# An antibody Fv against an apolipoprotein(a) kringle domain

## The starting interface

The starting design was an antibody Fv set against the loops and a few strand residues of a kringle domain from human apolipoprotein(a). All structures and outcomes described here are computational estimates, not measurements.

Target sequence: ECYHGNGQSYRGTYSTTVTGRTCQAWSSMTPHSHSRTPEYYPNAGLIMNYCRNPDAVAAPYCYTRDPGVRWEYCNLTQC

Starting design: VH: EVQLVQSGAEVKKPGASVKVSCKASGYTFTDYYIHWVRQAPGQGLEWIGGIDAKGGETIYRRKFQGRVTMTADTSTSTVYMELSSLRSEDTAVYYCARDENGALAYWGQGTLVTVSS VL: DVQVTQSPSSLSASVGDRVTITCRSSQSDPRPALDRPYSWYLHKPGKAPQLLIYEGSKRASGVPDRFSGSGSGTDFTLTISSLQPEDFATYYCMQLWNNRATFGQGTKVEIK

The predicted pose of the binder on its target:
Amino acid sequence: ECYHGNGQSYRGTYSTTVTGRTCQAWSSMTPHSHSRTPEYYPNAGLIMNYCRNPDAVAAPYCYTRDPGVRWEYCNLTQC
Amino acid sequence: EVQLVQSGAEVKKPGASVKVSCKASGYTFTDYYIHWVRQAPGQGLEWIGGIDAKGGETIYRRKFQGRVTMTADTSTSTVYMELSSLRSEDTAVYYCARDENGALAYWGQGTLVTVSS
Amino acid sequence: DVQVTQSPSSLSASVGDRVTITCRSSQSDPRPALDRPYSWYLHKPGKAPQLLIYEGSKRASGVPDRFSGSGSGTDFTLTISSLQPEDFATYYCMQLWNNRATFGQGTKVEIK
């Protein structure tokens, strides 16, 4: 329930964004198509819809299930 | 092989409606968003809206809100776009296209809709 | 709505020329730390548009390496390093973000 550094190593099961939106599954292309798939990022832990950081951005994030909001950081705190 | 096959050309009078179909094959229909784009004669490409094939949720360009309806039929892997209250400026080739990686990688062949009095 | 301004509207060029087309989006989207919401299309009369570049700089399958995309923030560019006879067409940029798309107005590339 917390992440170290920028969260690239985060492997928890949290799946909710800072605004309370539910994360889209990493293997899904709807509602948002994207290139962050387990195929292209096999070591990033892109399992189900869990918050992750495959890109080395500031914190764990996800694509959201809201078709009007592509992605958000997750509601996680830095350890 | 991904294919999007559209219904045939339509000729309509002003004030009528048109419903264009887009049948998808070669992929899991419910996994991708489908967008509609048109090109009027002498004009550029214009996005109309898109639909999530899984749940039927839609987003329309504000210009078309209230005149356009998009639906998806998962049993036939077909998306429909209906445009009502047609005007002469709605004369265009209408395309469906599949969203992939934030881009439109696969396109239907286009459907000419002509609105003439 | 997001506006995308494309320039030039047309240009004349010879085979072998370097061609540059630019687009600017009115939307202040996040920087490309995650993904870039810009793509480029080639369109010829009587045919469906063809995707050339996605995510700002990635070439679509089967697109020759003479096509390249670049840019940051709200500005993005398509470059054709050595124009070929099959490249005379109309080119469009597009921004797709939050499932809303806006095309630039197009650039017609004509033989000189």

Numbering runs sequentially along each chain. Heavy Y32, D52, Y33 and I59 rested against target M29, T30, P31 and P67, respectively, while CDR-H3 hydrogen bonded to target S33.

Light L34 lay among target D55, V57, Y61 and W71, with a backbone hydrogen bond to target R36. Light D35 hydrogen bonded to target Y63 and formed a salt bridge with target R70, and light E55 bonded to target S35. Light W97, N98 and N99 of CDR-L3 covered target P31, H32 and the stretch from P67 to W71.

Each variant was built on the current lead and compared with it, beginning with this design.

## CDR-L1 and CDR-H1

Per the model, light L34Y probably impaired recognition of the target. The leucine had fitted against target V57, Y61 and W71, whereas the tyrosine variant could not be placed reliably. A larger, more rigid side chain may not have fitted beside those rings. Leucine stayed.

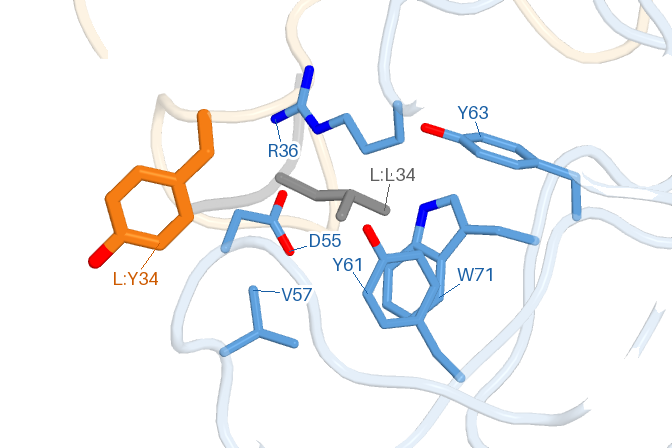
Light L34Y near target R36, Y61 and W71, with the old side chain in gray, the new one in orange and target residues in blue. Each close-up shows one of several predicted models, with close polar atoms joined by dashes; a bond that most other predictions lack is treated as absent in the text.

Heavy D31R/E100T was predicted to be strongly affinity-reducing and was dropped. Heavy D31 had only grazed target M29 and T30, and heavy E100 target S33. No dependable structure emerged, and such faint contacts did not explain the loss. The shift toward positive charge may have mattered, but neither replacement could be singled out.

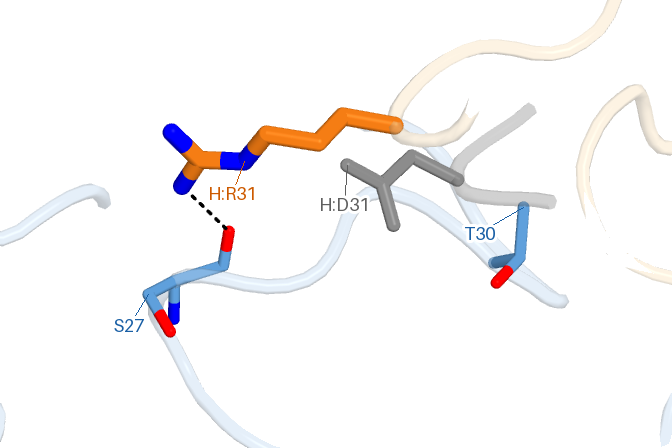
Heavy D31R beside target S27 and T30.

## CDR-L3 and the edges of the site

Heavy D31E/light N99G was expected to render the binder far less potent at binding than the current lead, and was not kept. Light N99 had hydrogen bonded to target H32 and the backbone of target P31 and P67. Glycine has no side chain to offer and loosens a loop, but the variant's placement was uncertain, and lengthening heavy D31 could also have contributed.

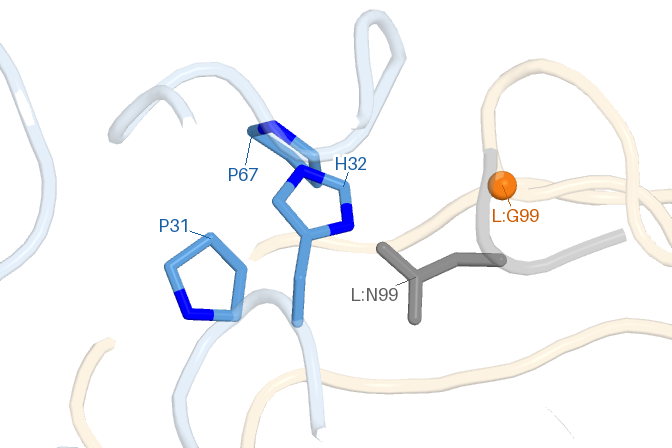
Light N99G with target P31, H32 and P67.

Light P30V/K58L was modelled as probably a worse binder, leaving the lead unchanged. Light P30 had made no lasting target contact, and light K58 had only brushed target S35. With no trustworthy complex for the variant, the contacts offered no explanation.

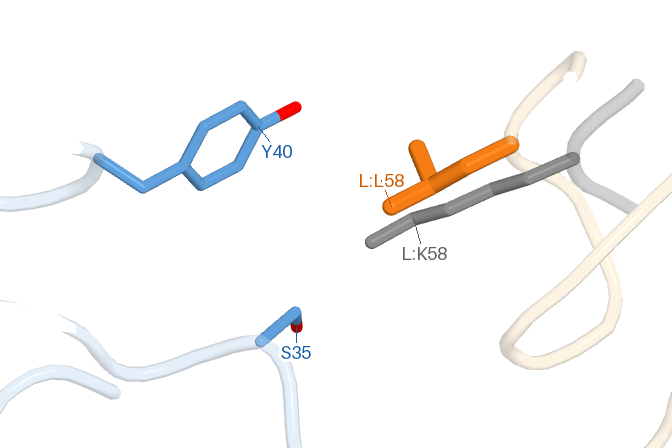
Light K58L near target S35 and Y40.

With heavy E57Y/D99S, the binder appeared in the prediction to bind less tightly, so the pair was set aside. Heavy E57 had hardly reached target P67, while heavy D99 had hydrogen bonded to target S33. The new contacts were unresolved. A shorter serine might have missed that bond, or the tyrosine might have crowded the edge of the site.

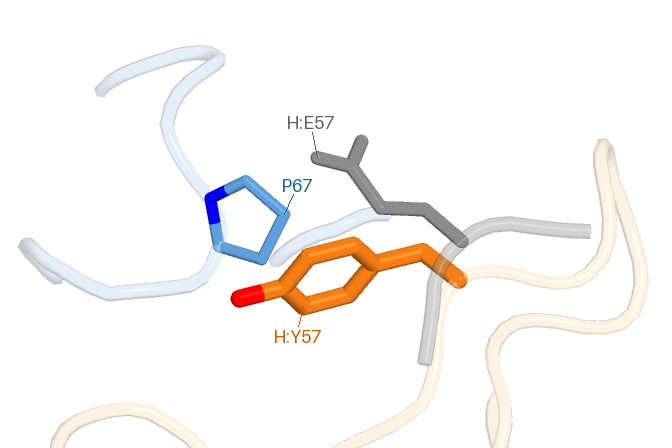
Heavy E57Y beside target P67.

With light W97T, the binder was predicted to grip the target far worse. The tryptophan had lain against target R70 and W71, and without it no clear binding arrangement emerged. A broad indole ring suits both arginine and aromatic neighbours, and a small threonine probably could not supply that surface. Tryptophan was retained.

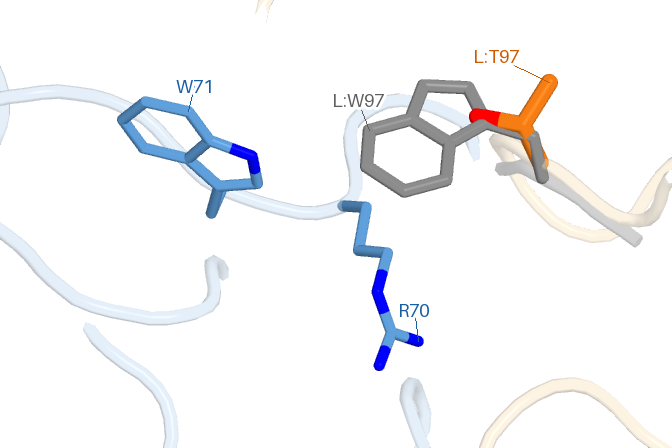
Light W97T with target R70 and W71.

## The light-chain loops around target W71

Per the model, light L34P probably left recognition intact. Proline kept the backbone hydrogen bond to target R36 and the packing against target Y61 and W71, though not against D55 and V57. CDR-H3 gained contacts with target S33 and H34, while heavy Y33 lost target P31, heavy I59 lost target P67, and light N99 lost its bond to target H32. These shifts may have balanced out, and the lead kept leucine.

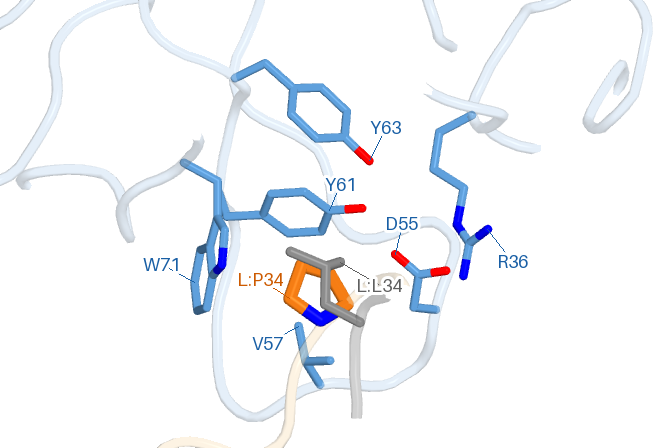
Light L34P among target R36, D55, V57, Y61 and W71.

Light W97P/N98G was computed to be affinity-reducing and was discarded. It removed both the ring lying on target R70 and W71 and the asparagine that had bonded to the backbone of target G68 and R70. The complex could not be modelled with confidence. Lost contacts or a loop reshaped by adjacent proline and glycine could each account for the decline.

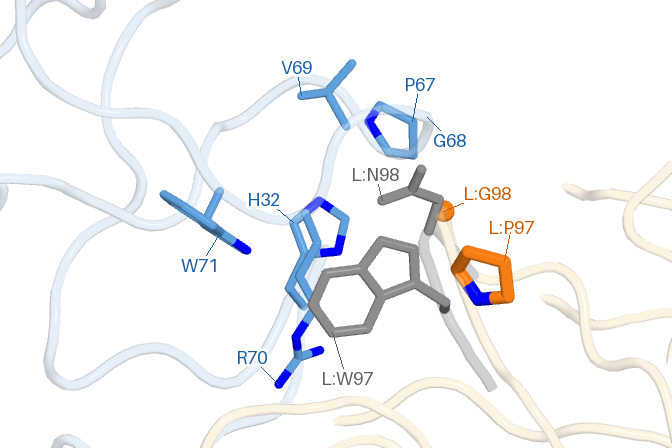
Light W97P/N98G along target G68, V69, R70 and W71.

## The margins of CDR-H1 and CDR-L1

Heavy D31F was predicted to make the binder much less potent at binding than the current lead. The aspartate's slight contact with target M29 and T30 did not explain this, and the variant had no reliable placement. Because this replacement came alone, it showed that the position itself was sensitive. A small, charged residue may have suited the loop's shape or its exposure to water, and aspartate stayed.

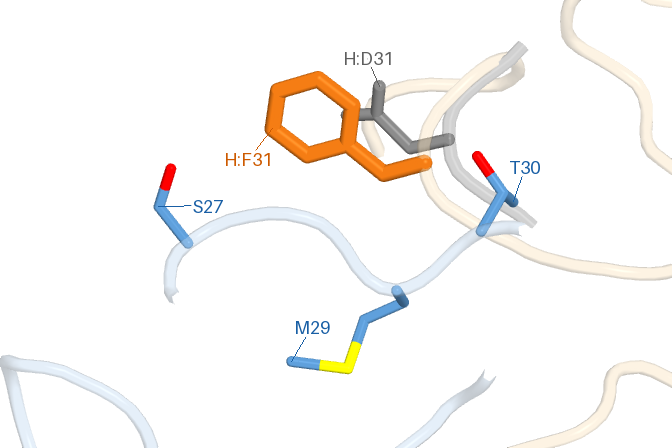
Heavy D31F near target S27, M29 and T30.

Light P30L was modelled as probably a neutral change and was not adopted. Neither residue held a steady target contact. Light R31 gained a hydrogen bond and packing with target Y73, and heavy Y33 reached target T30. In a possible trade, light L34 lost its bond to target R36 and its packing against target D55, and light D35 lost its salt bridge to target R70.

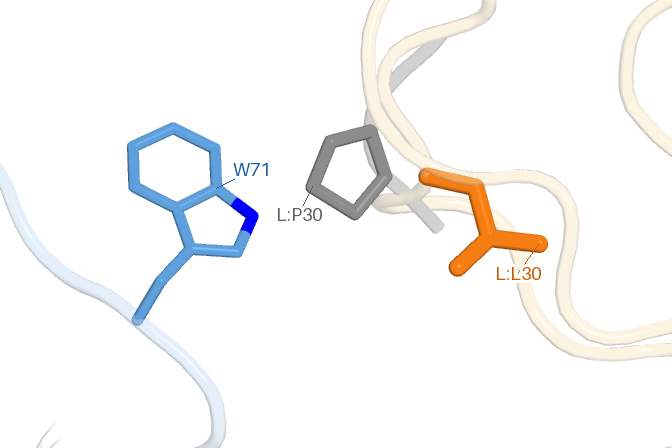
Light P30L with target W71.

## CDR-H2 and CDR-L1

With heavy D52N/light L34P, the binder appeared in the model to bind more tightly, and this variant became the current lead. The neutral heavy N52 only skimmed target T30, where aspartate had packed. Light P34 kept the leucine's contacts except target V57. Packing was gained between heavy Y33 and target T30, light D35 and target Y63, and light P37 and target R70. Heavy I59 again left target P67, and light N99 lost its bond to target H32. Since the proline alone had been neutral, the gain seemed to require heavy D52N, by itself or in combination.

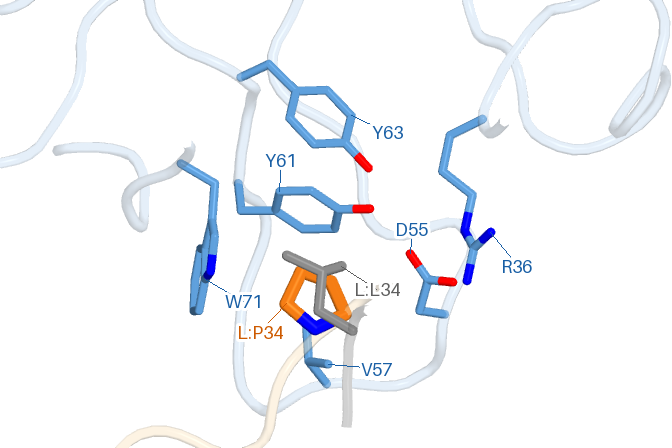
Light L34P beside target R36, D55, Y61, Y63 and W71.

## CDR-L3 along the target's P67 loop

With light N98G/N99G, the predicted grip was far worse, and both asparagines stayed. Light N98 had bonded to the backbone of target G68 and R70, and light N99 to that of target P31 and P67. No settled complex was found. Consecutive glycines probably gave up contact surface and made the loop costlier to order.

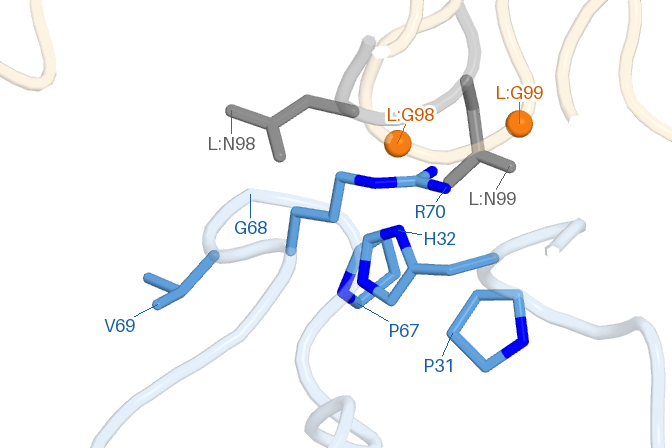
Light N98G/N99G with target P31, P67, G68 and R70.

Per the model, light Y38F/N99I probably enhanced recognition, and both replacements were carried forward. Light position 38 had no persistent target contact with or without its hydroxyl. Light I99 packed against target P31 and P67 instead of hydrogen bonding to their backbone. Nonpolar proline rings plausibly suited isoleucine, although the two replacements were never separated.

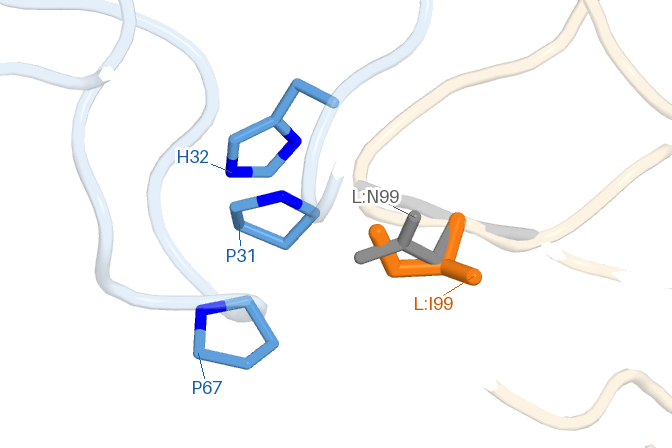
Light N99I beside target P31, H32 and P67.

Light P34K/N98K was predicted to be sharply affinity-reducing and was rejected. Light P34 had rested against target D55, Y61 and W71, and light N98 had bonded to the backbone of target G68 and R70. The lysines could not be placed with confidence. Their length, or added positive charge near target R36 and R70, may have outweighed any attraction to target D55.

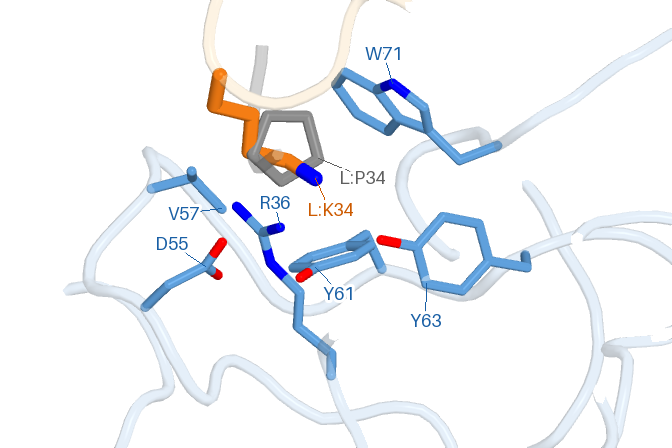
Light P34K among target R36, D55, Y61 and W71.

## The first CDR of each chain

Heavy Y33M was expected to leave the binder less potent at binding than the current lead. Tyrosine had packed against target T30 and P31, which methionine scarcely reached. A flat ring probably covered the proline better than a flexible chain could, and tyrosine was kept.

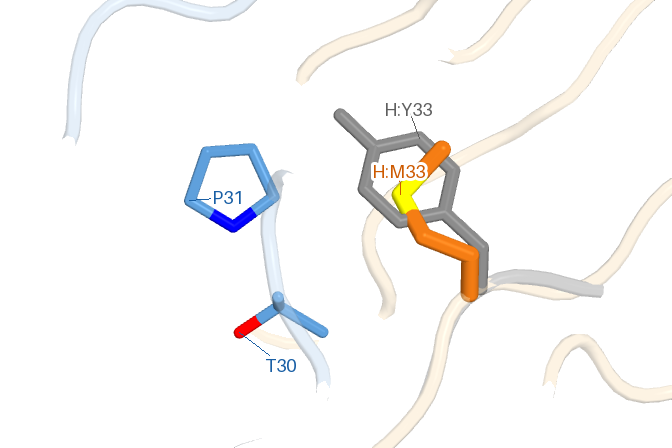
Heavy Y33M beside target T30 and P31.

Light P32N was modelled as probably a slightly better binder and joined the lead. Proline had brushed target V57, W71 and Y73, whereas asparagine brushed only W71. Neighbouring light A33 now packed against target W71, while light E55 lost its packing against target S35. Releasing the proline's backbone constraint may have let CDR-L1 settle a little closer.

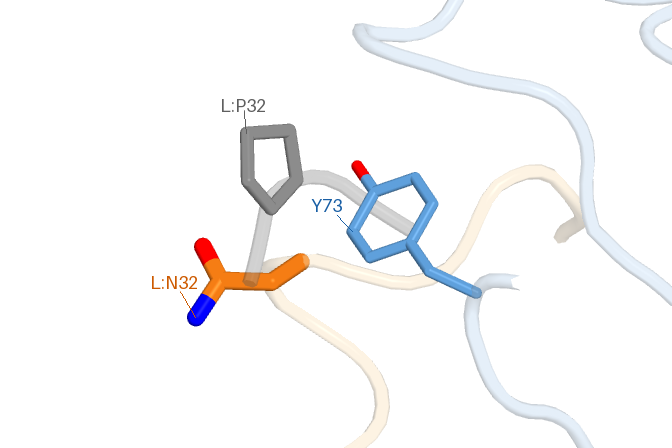
Light P32N near target Y73.

## The whole interface

The best design combined heavy D52N with light P32N/L34P/Y38F/N99I. It was predicted to bind far better than the start, and its interface was modelled with confidence.

Final design: VH: EVQLVQSGAEVKKPGASVKVSCKASGYTFTDYYIHWVRQAPGQGLEWIGGINAKGGETIYRRKFQGRVTMTADTSTSTVYMELSSLRSEDTAVYYCARDENGALAYWGQGTLVTVSS VL: DVQVTQSPSSLSASVGDRVTITCRSSQSDPRNAPDRPFSWYLHKPGKAPQLLIYEGSKRASGVPDRFSGSGSGTDFTLTISSLQPEDFATYYCMQLWNIRATFGQGTKVEIK

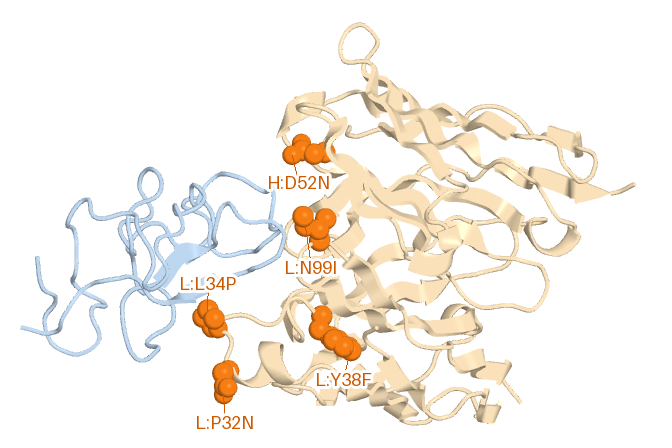
The final complex, with the target in pale blue, the binder in pale orange and side chains that differ from the start as orange spheres.

The predictions favored a compact, nonpolar proline or leucine at light 34 against target Y61 and W71, and tryptophan at light 97 against target R70 and W71. Acidic light D35 and E55 paired with target R70 and R36, though neither was varied. On the evidence of paired replacements only, asparagine suited light 98, where it bonded to the target backbone, and isoleucine suited light 99, against target P31 and P67.

On the heavy chain, they favored an aromatic ring at 33 over target T30 and P31, aspartate at 31 despite its faint contact, and asparagine at 52, at least alongside light P34. CDR-H3 retained its hydrogen bonds to target S33.

The predictions disfavored a bulky ring at light 34 or heavy 31, and loss of the rings at light 97 or heavy 33. Less certainly, because these changes came in pairs, they also disfavored glycines in CDR-L3 and lysines at light 34 and 98.